Mutating a minibinder against a MITD1 C-terminal phospholipase D-like domain-containing protein

Target, a bacterial protein or one domain of it: MSFDDLFGKYLSWVRTITVTDPYIRLFHQIRNFMELLETILRFRTSGEEIHVHLVTCAEEGKPMQQLDQLTRIQESAQELGVYVTWTFDNSGSLHARHIVTDTGWKISLDRGLDIFLPYPMNDAFSFANKMQQFRRCRAFEVTYIRLQKQGCQALYED

Starting binder, 67 residues: KTKEKTIKKGGYVLEITIEKTPDVEIIKIRFKDDSDTPLNPSLTINIDDNGRVYFVLDDDLYYIDLQ

Structure prediction before any mutation:
């Protein structure tokens, strides 16, 4: 099981994706976000650019490291026609973890993108570093919400 | 309309809830692992335009239909 298996089918024809997760702060969490972008790229069906907006919280301990890592992802993705932006929510009340597409899908995740158990992220000779299907999976809950065409605005409420 | 299904295969448990109204379709899937499995299962989730849910869990095909 992988992000391809969970999300790939629901990414057809998307041009705008909003990812909300308060915990895209630490290296492994930012790697999870990068792996979602890899799935978006593999399932891209449009010849047009894709916009991915991340709503997350700032890392209080190492905010410049978080910003540097997100900037590196943004620069790499731009070369492939994927435009990544983000907002830091400073309200203290952000709890939502979901992916919303402009094609009418909302995919809510009880633990966000942190679905897999720890693995050797920096080991170039680890298959688990390259392949999600070789990682152990945590218990999780995913909710797929599809609105009828006239109800799409409700996807952004949480 | 609401439909529920529980699937148990090996050490895995999937609890599926489907709710369909004129305005929204909601498919909730809870995955639980009751074993010390070293790898995750092969799981593909498919939700078609007619509200049929089918998935493949380690090569077995399962259907859920609100009818």
């Amino acid at each position: 099981m992988s992000f391809d298996d969970l999300f790939g089918k629901y990414l057809s024809w998307v041009r705008t994706i909003t990812v909300t997760d308060p915990y895209i702060r630490l290296f492994h969490q930012i790697r999870n976000f990068m792996e979602l972008l890899e799935t978006i790229l593999r399932f891209r069906t449009s010849g047009e650019e894709i916009h991915v907006h991340l709503v997350t919280c700032a890392e209080e301990g190492k905010p410049m490291q978080q910003l540097d890592q997100l900037t590196r992802i943004q620069e790499s993705a731009q070369e492939l026609g994927v435009y990544v932006t983000w907002t830091f929510d400073n309200s203290g009340s952000l709890h939502a973890r979901h992916i919303v597409t402009d094609t009418g899908w909302k995919i809510s995740l009880d633990r966000g993108l942190d679905i897999f158990l720890p693995y050797p992220m920096n080991d170039a000779f680890s298959f688990a570093n390259k392949m999600q299907q070789f990682r152990r999976c945590r218990a999780f809950e995913v909710t797929y919400i599809r609105l009828q065409k006239q109800g799409c605005q409700a996807l952004y409420e949480d | 309309k609401t439909k529920e299904k529980t699937i148990k295969k090996g050490g895995y448990v999937l609890e599926i809830t489907i709710e369909k109204t004129p305005d929204v379709e909601i498919i909730k899937i809870r995955f639980k692992d009751d074993s010390d499995t070293p790898l995750n299962p092969s799981l593909t989730i498919n939700i078609d335009d007619n509200g049929r849910v089918y998935f493949v869990l380690d090569d077995d095909l399962y259907y859920i239909d609100l009818q």

The site centered on the target strand from F140 to L147, flanked by the loop around R136, by W105, and by the N-terminal segment from M1 to Y10. The binder's third strand paired with that target strand, while the following loop and fourth strand lay against the flanking residues. All structures and outcomes here were computed predictions, and none was measured at the bench. A script chose the mutations, building each mutant on the incumbent, the best design so far.

1. I29F/L43K was predicted to weaken binding severely. Binder I29 had paired backbones with target V142, and binder L43 had packed against target M1. The mutant could not be placed reliably, so its contacts were unknown. A bulkier ring in the pairing strand or a charge beside methionine could have been responsible.

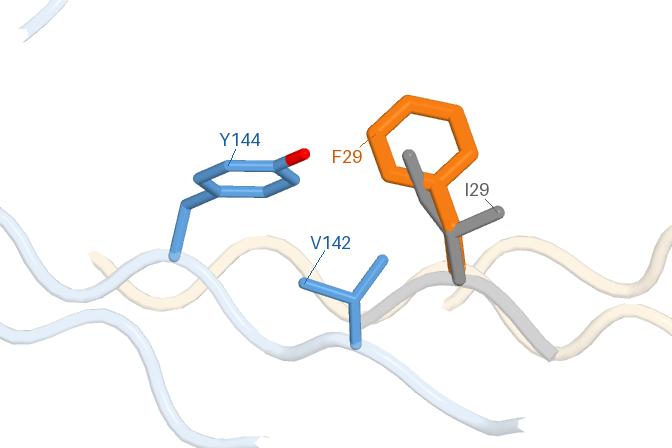
Binder mutation I29F near target V142 and Y144, with the old side chain gray, the new one orange and target residues blue. The close-ups each come from a single predicted structure, whose polar contacts are dashed; the text goes by what most predictions agree on, which may be fewer bonds.

2. Predicted binding for R30N/N40W/D48W was far lower than for the incumbent. Binder R30 had formed a salt bridge with target E141, and D48 a backbone hydrogen bond with target R146. In the binder loop, N40 had hydrogen-bonded to the backbone of target M1, Q132 and R135, a role poorly suited to tryptophan. The mutant's position was too uncertain to show which change mattered.

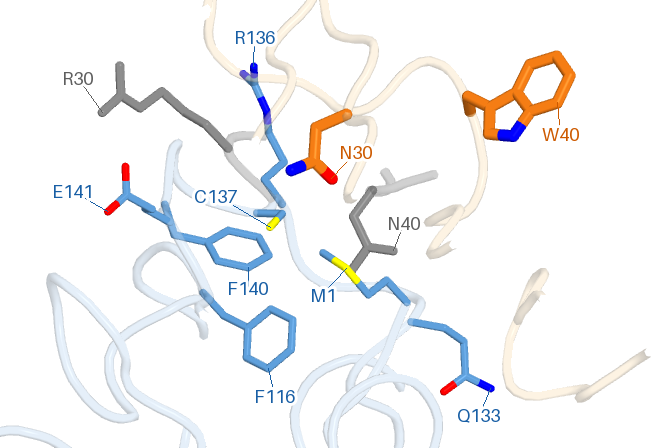
N40W and R30N, laid onto the earlier design's pose, with target M1, Q133, R136, C137 and E141.

3. E25A/I27Y/R30N was modeled as about as effective a binder as the incumbent, which stayed. Binder A25 and Y27 kept their backbone pairing with target R146 and Y144, and Y27 added packing on Y144. Salt bridges to target R146 and E141 disappeared, although binder N30 still hydrogen-bonded to E141. Those charge pairs seemed dispensable, or the new contacts offset them.

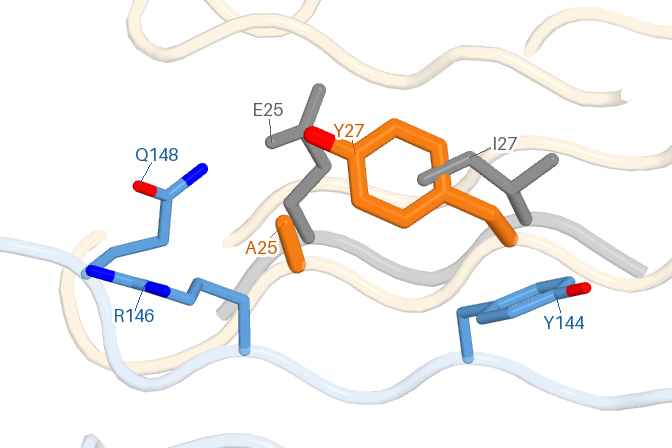
E25A and I27Y with target Y144, R146 and Q148.

4. When P38Y/N40W was modeled, the complex was strongly destabilized. Binder Y38 packed on target R136, which proline had only grazed. However, W40 lost the asparagine's hydrogen bonds and kept just a marginal contact with target M1, and binder D33 lost its salt bridge to R136. The added packing apparently could not replace the polar anchoring.

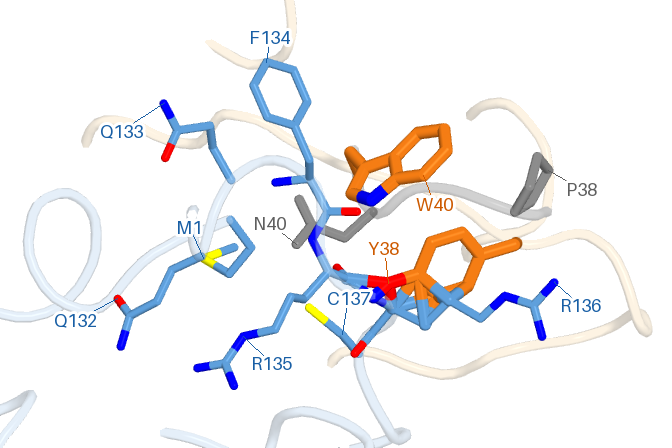
N40W and P38Y with target M1 and the stretch from Q132 to C137.

5. R30P/P38Q/I45P sharply weakened predicted binding. Binder P30 lost the salt bridge to target E141, and Q38 made little contact. P45 kept the backbone bond to target Y10 and added packing on target L6, but the binder loop lost contacts with target R136 and F134. Proline lacks a backbone NH, so placing it in both strands may have strained the binder's sheet.

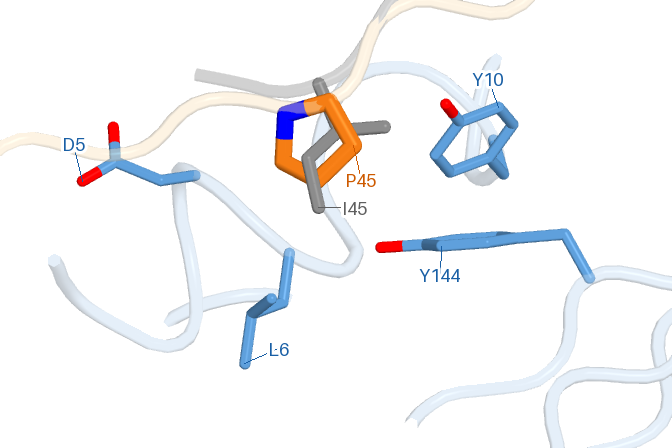
I45P with target D5, L6, Y10 and Y144.

6. Binding for I26L/S35D was computed to be lower than for the incumbent. Binder L26 reached target T143 as well as I145, but D35 lacked the backbone bond that serine had made with target R136. At the start of the strand, binder D23 also came unpaired from target Q148. Either lost bond may have outweighed the extra packing.

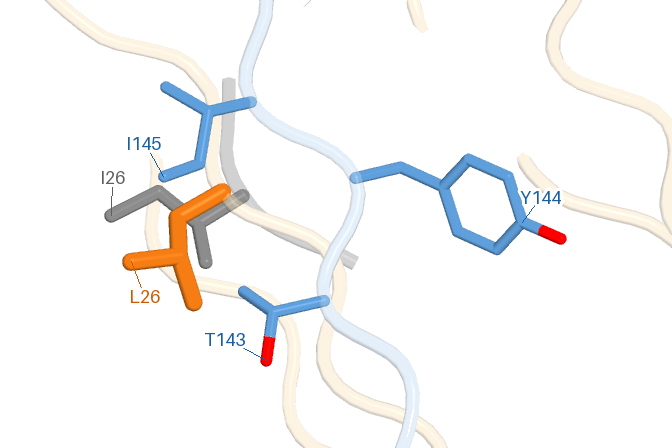
I26L with target T143, Y144 and I145.

7. E25L/I27V/L39V was a stronger predicted binder and became the incumbent. Binder L25 and V27 preserved the strand pairing, though the salt bridge from position 25 to target R146 was lost. In the loop, V39 exchanged leucine's packing on target F134 for a backbone bond with target C137. Binder F31 and P41 gained packing on target M1, and F31 on target R138. A better seated loop was a plausible explanation, but no mutation was tested alone.

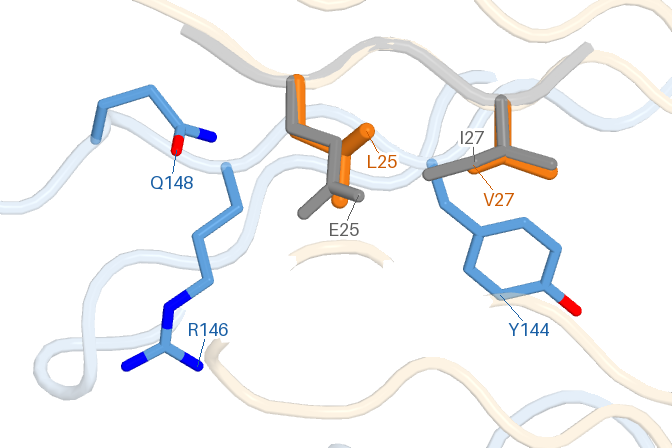
E25L and I27V with target Y144, R146 and Q148.

8. When K28R/D33P was modeled, the complex was stabilized, and both mutations joined the incumbent. Binder K28 had only packed on target E141, whereas arginine, with its broad hydrogen-bonding tip, formed a salt bridge there and bonded to target T143. At the strand's end, binder P33 traded the salt bridge to target R136 for packing on target R138 and A139. Either change could have supplied the gain.

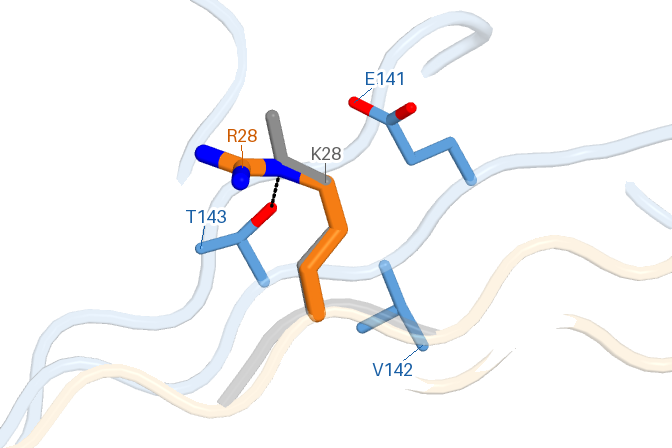
K28R with target E141, V142 and T143.

9. E4T/N40R/I45V was predicted to weaken binding greatly. Binder position 4 had no lasting target contact in either form. R40 shifted to target Q133 and F134, abandoning the asparagine's hydrogen bonds, and neighboring V39 lost its bond to target C137. Binder V45 also stopped packing on target Y144. Arginine was probably too long to reproduce the loop's bonding geometry.

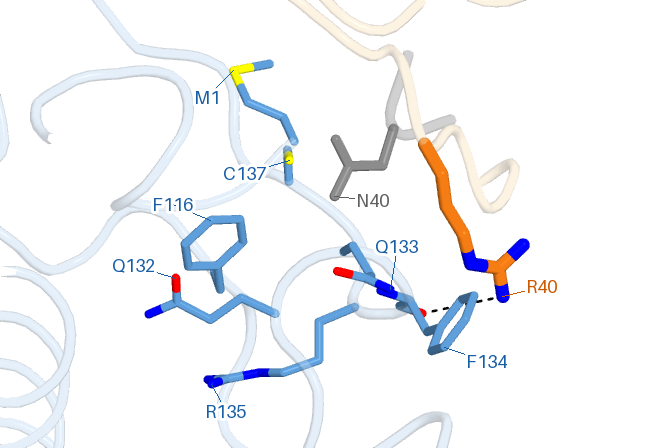
N40R with target M1, F116, Q132 to R135, and C137.

10. Predicted binding for V27W/I45V/N50Y fell below the incumbent's. Binder W27 packed on target Y10 and Y144, while binder I47 lost its packing on target Y10 and W105. V45 moved its backbone bond from target Y10 to K9, and Y50 found no steady partner. The large indole may have crowded the fourth strand away from this aromatic patch.

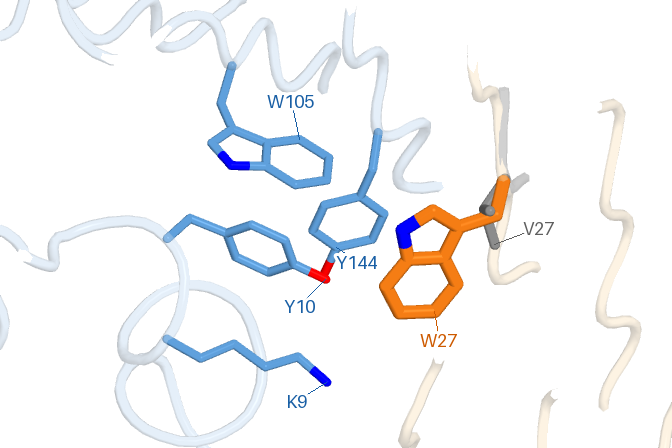
V27W with target K9, Y10, W105 and Y144.

11. V24W/P41W/I47R was a much weaker binder in the model. Binder W24 added packing on target I145, and W41 on target F140. R47, however, lost the isoleucine's hold on target Y10, W105 and Y144, and the binder shifted on the target. A long, charged side chain seemed a poor fit for that patch, though the tryptophans could also have forced the move.

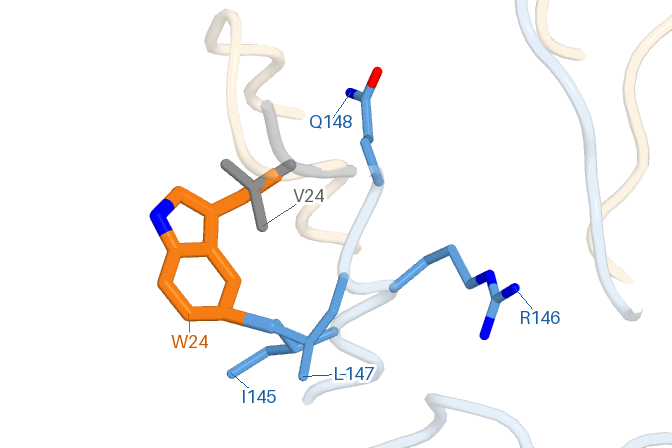
V24W with target I145, R146, L147 and Q148.

12. When L25K/I45A was modeled, the complex was destabilized. Binder K25 still paired with target R146, and A45 kept its contacts with target Y10 and Y144, so the contacts did not explain the decline. Repulsion between lysine and R146, or alanine's smaller packing surface, remained possibilities.

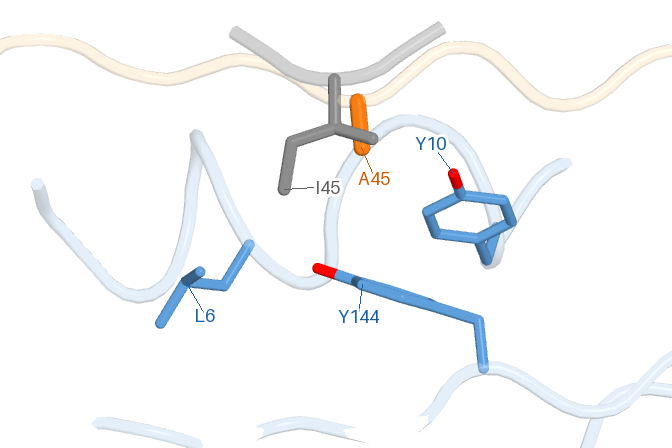
I45A with target L6, Y10 and Y144.

13. R28F/P41V/D48N had little effect on predicted binding and was not kept. Binder F28 packed on target E141 without arginine's salt bridge or bond to target T143, and N48 lost the incumbent's backbone bond to target R146. V41 stayed bonded to target M1 and added packing on target C137, while binder I29 gained packing on target V142. These nonpolar gains may have balanced the polar losses.

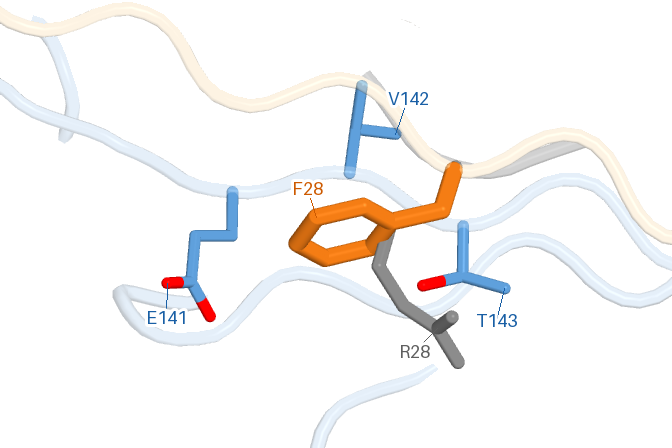
R28F with target E141, V142 and T143.

14. Computed binding for L25Q/F31I was far below the incumbent's. Binder Q25 paired with target R146 just as leucine had. I31 retained its contacts with target F140 but no longer reached target M1, C137 or R138, and binder V39 lost its bond to C137. The phenyl ring's reach across the target's strand, loop and N-terminus was the likelier loss.

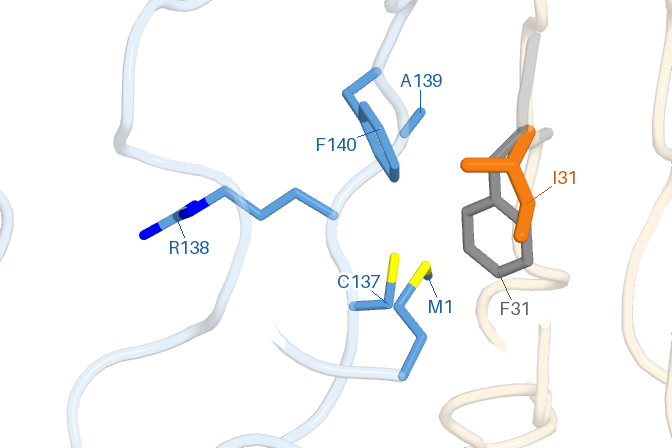
F31I with target M1, C137, R138, A139 and F140.

15. L25M/N40Y/I47V was a weaker predicted binder than the incumbent. Binder M25 added packing on target R146, but Y40 replaced the asparagine's hydrogen bonds with packing on target F134 and R135. The shorter V47 touched target W105 without reaching Y10 or Y144. Both the loop and the fourth strand thus appeared less firmly held.

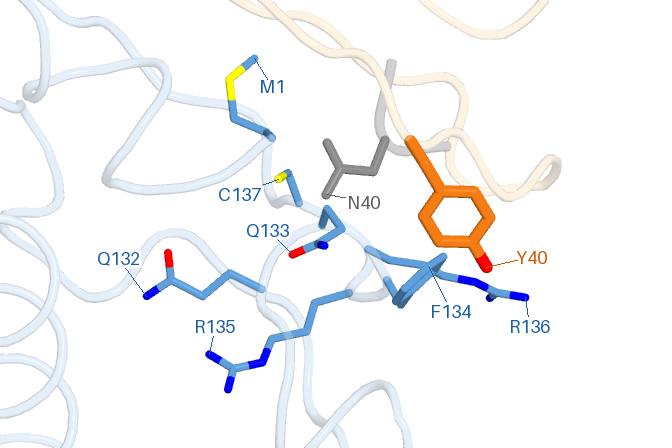
N40Y with target M1 and the stretch from Q132 to C137.

16. When I29V/P33L/I45V was modeled, the complex was essentially unaffected, and the incumbent stayed. Binder V29 remained paired with target V142 and packed on it, L33 kept packing on target R138 but not A139, and V45 retained its contacts with target Y10 and Y144. The bonds from binder R28 to target T143 and V39 to target C137 were lost, suggesting that neither was essential. Valine could evidently serve at position 45, which cast suspicion on its companion mutations in mutants 9 and 10.

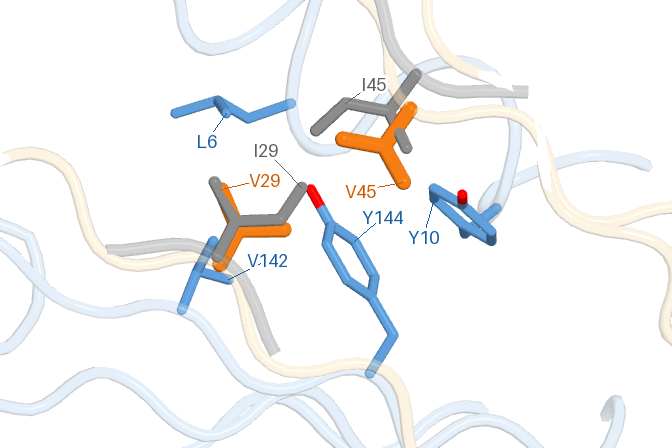
I45V and I29V with target L6, Y10, V142 and Y144.

The best design was mutant 8, carrying E25L/I27V/K28R/D33P/L39V. It was predicted to bind better than the starting binder, with a confidently modeled interface.

Final binder: KTKEKTIKKGGYVLEITIEKTPDVLIVRIRFKPDSDTPVNPSLTINIDDNGRVYFVLDDDLYYIDLQ

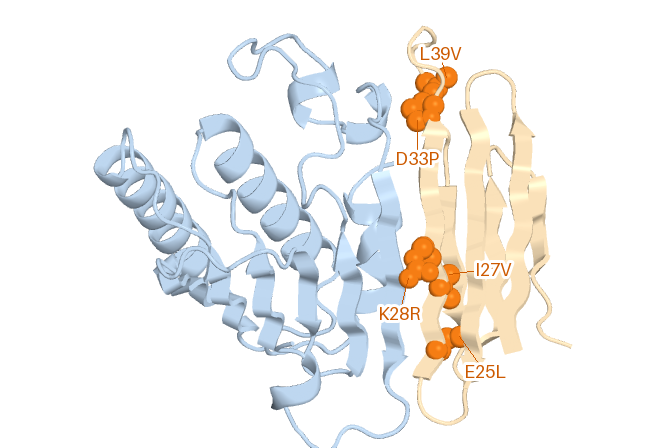
The whole final complex, with the target pale blue, the binder pale orange and side chains that differ from the start as orange spheres.

Overall, the predictions favored a binder strand paired backbone to backbone along target F140 to Q148, with compact, strand-forming side chains such as valine or isoleucine at binder positions 27 and 29, although tyrosine was tolerated at 27. Around target M1 and C137, they favored the broad ring of binder F31 and the short, hydrogen-bonding amide of N40. Every mutant replacing N40 fared worse, though always alongside other mutations. The aromatic patch of target Y10, W105 and Y144 was best served by isoleucine at binder position 47, with isoleucine or valine at 45.

Binder L25, R28, P33 and V39 belonged to the favored combination, but individual salt bridges to target E141, R136 and R146 appeared negotiable. The predictions argued against large residues at binder position 40, shrinking F31, charging or shortening I47, and placing prolines within the strands at 30 and 45. Extra packing from tryptophan generally came with losses elsewhere and with weaker predicted binding.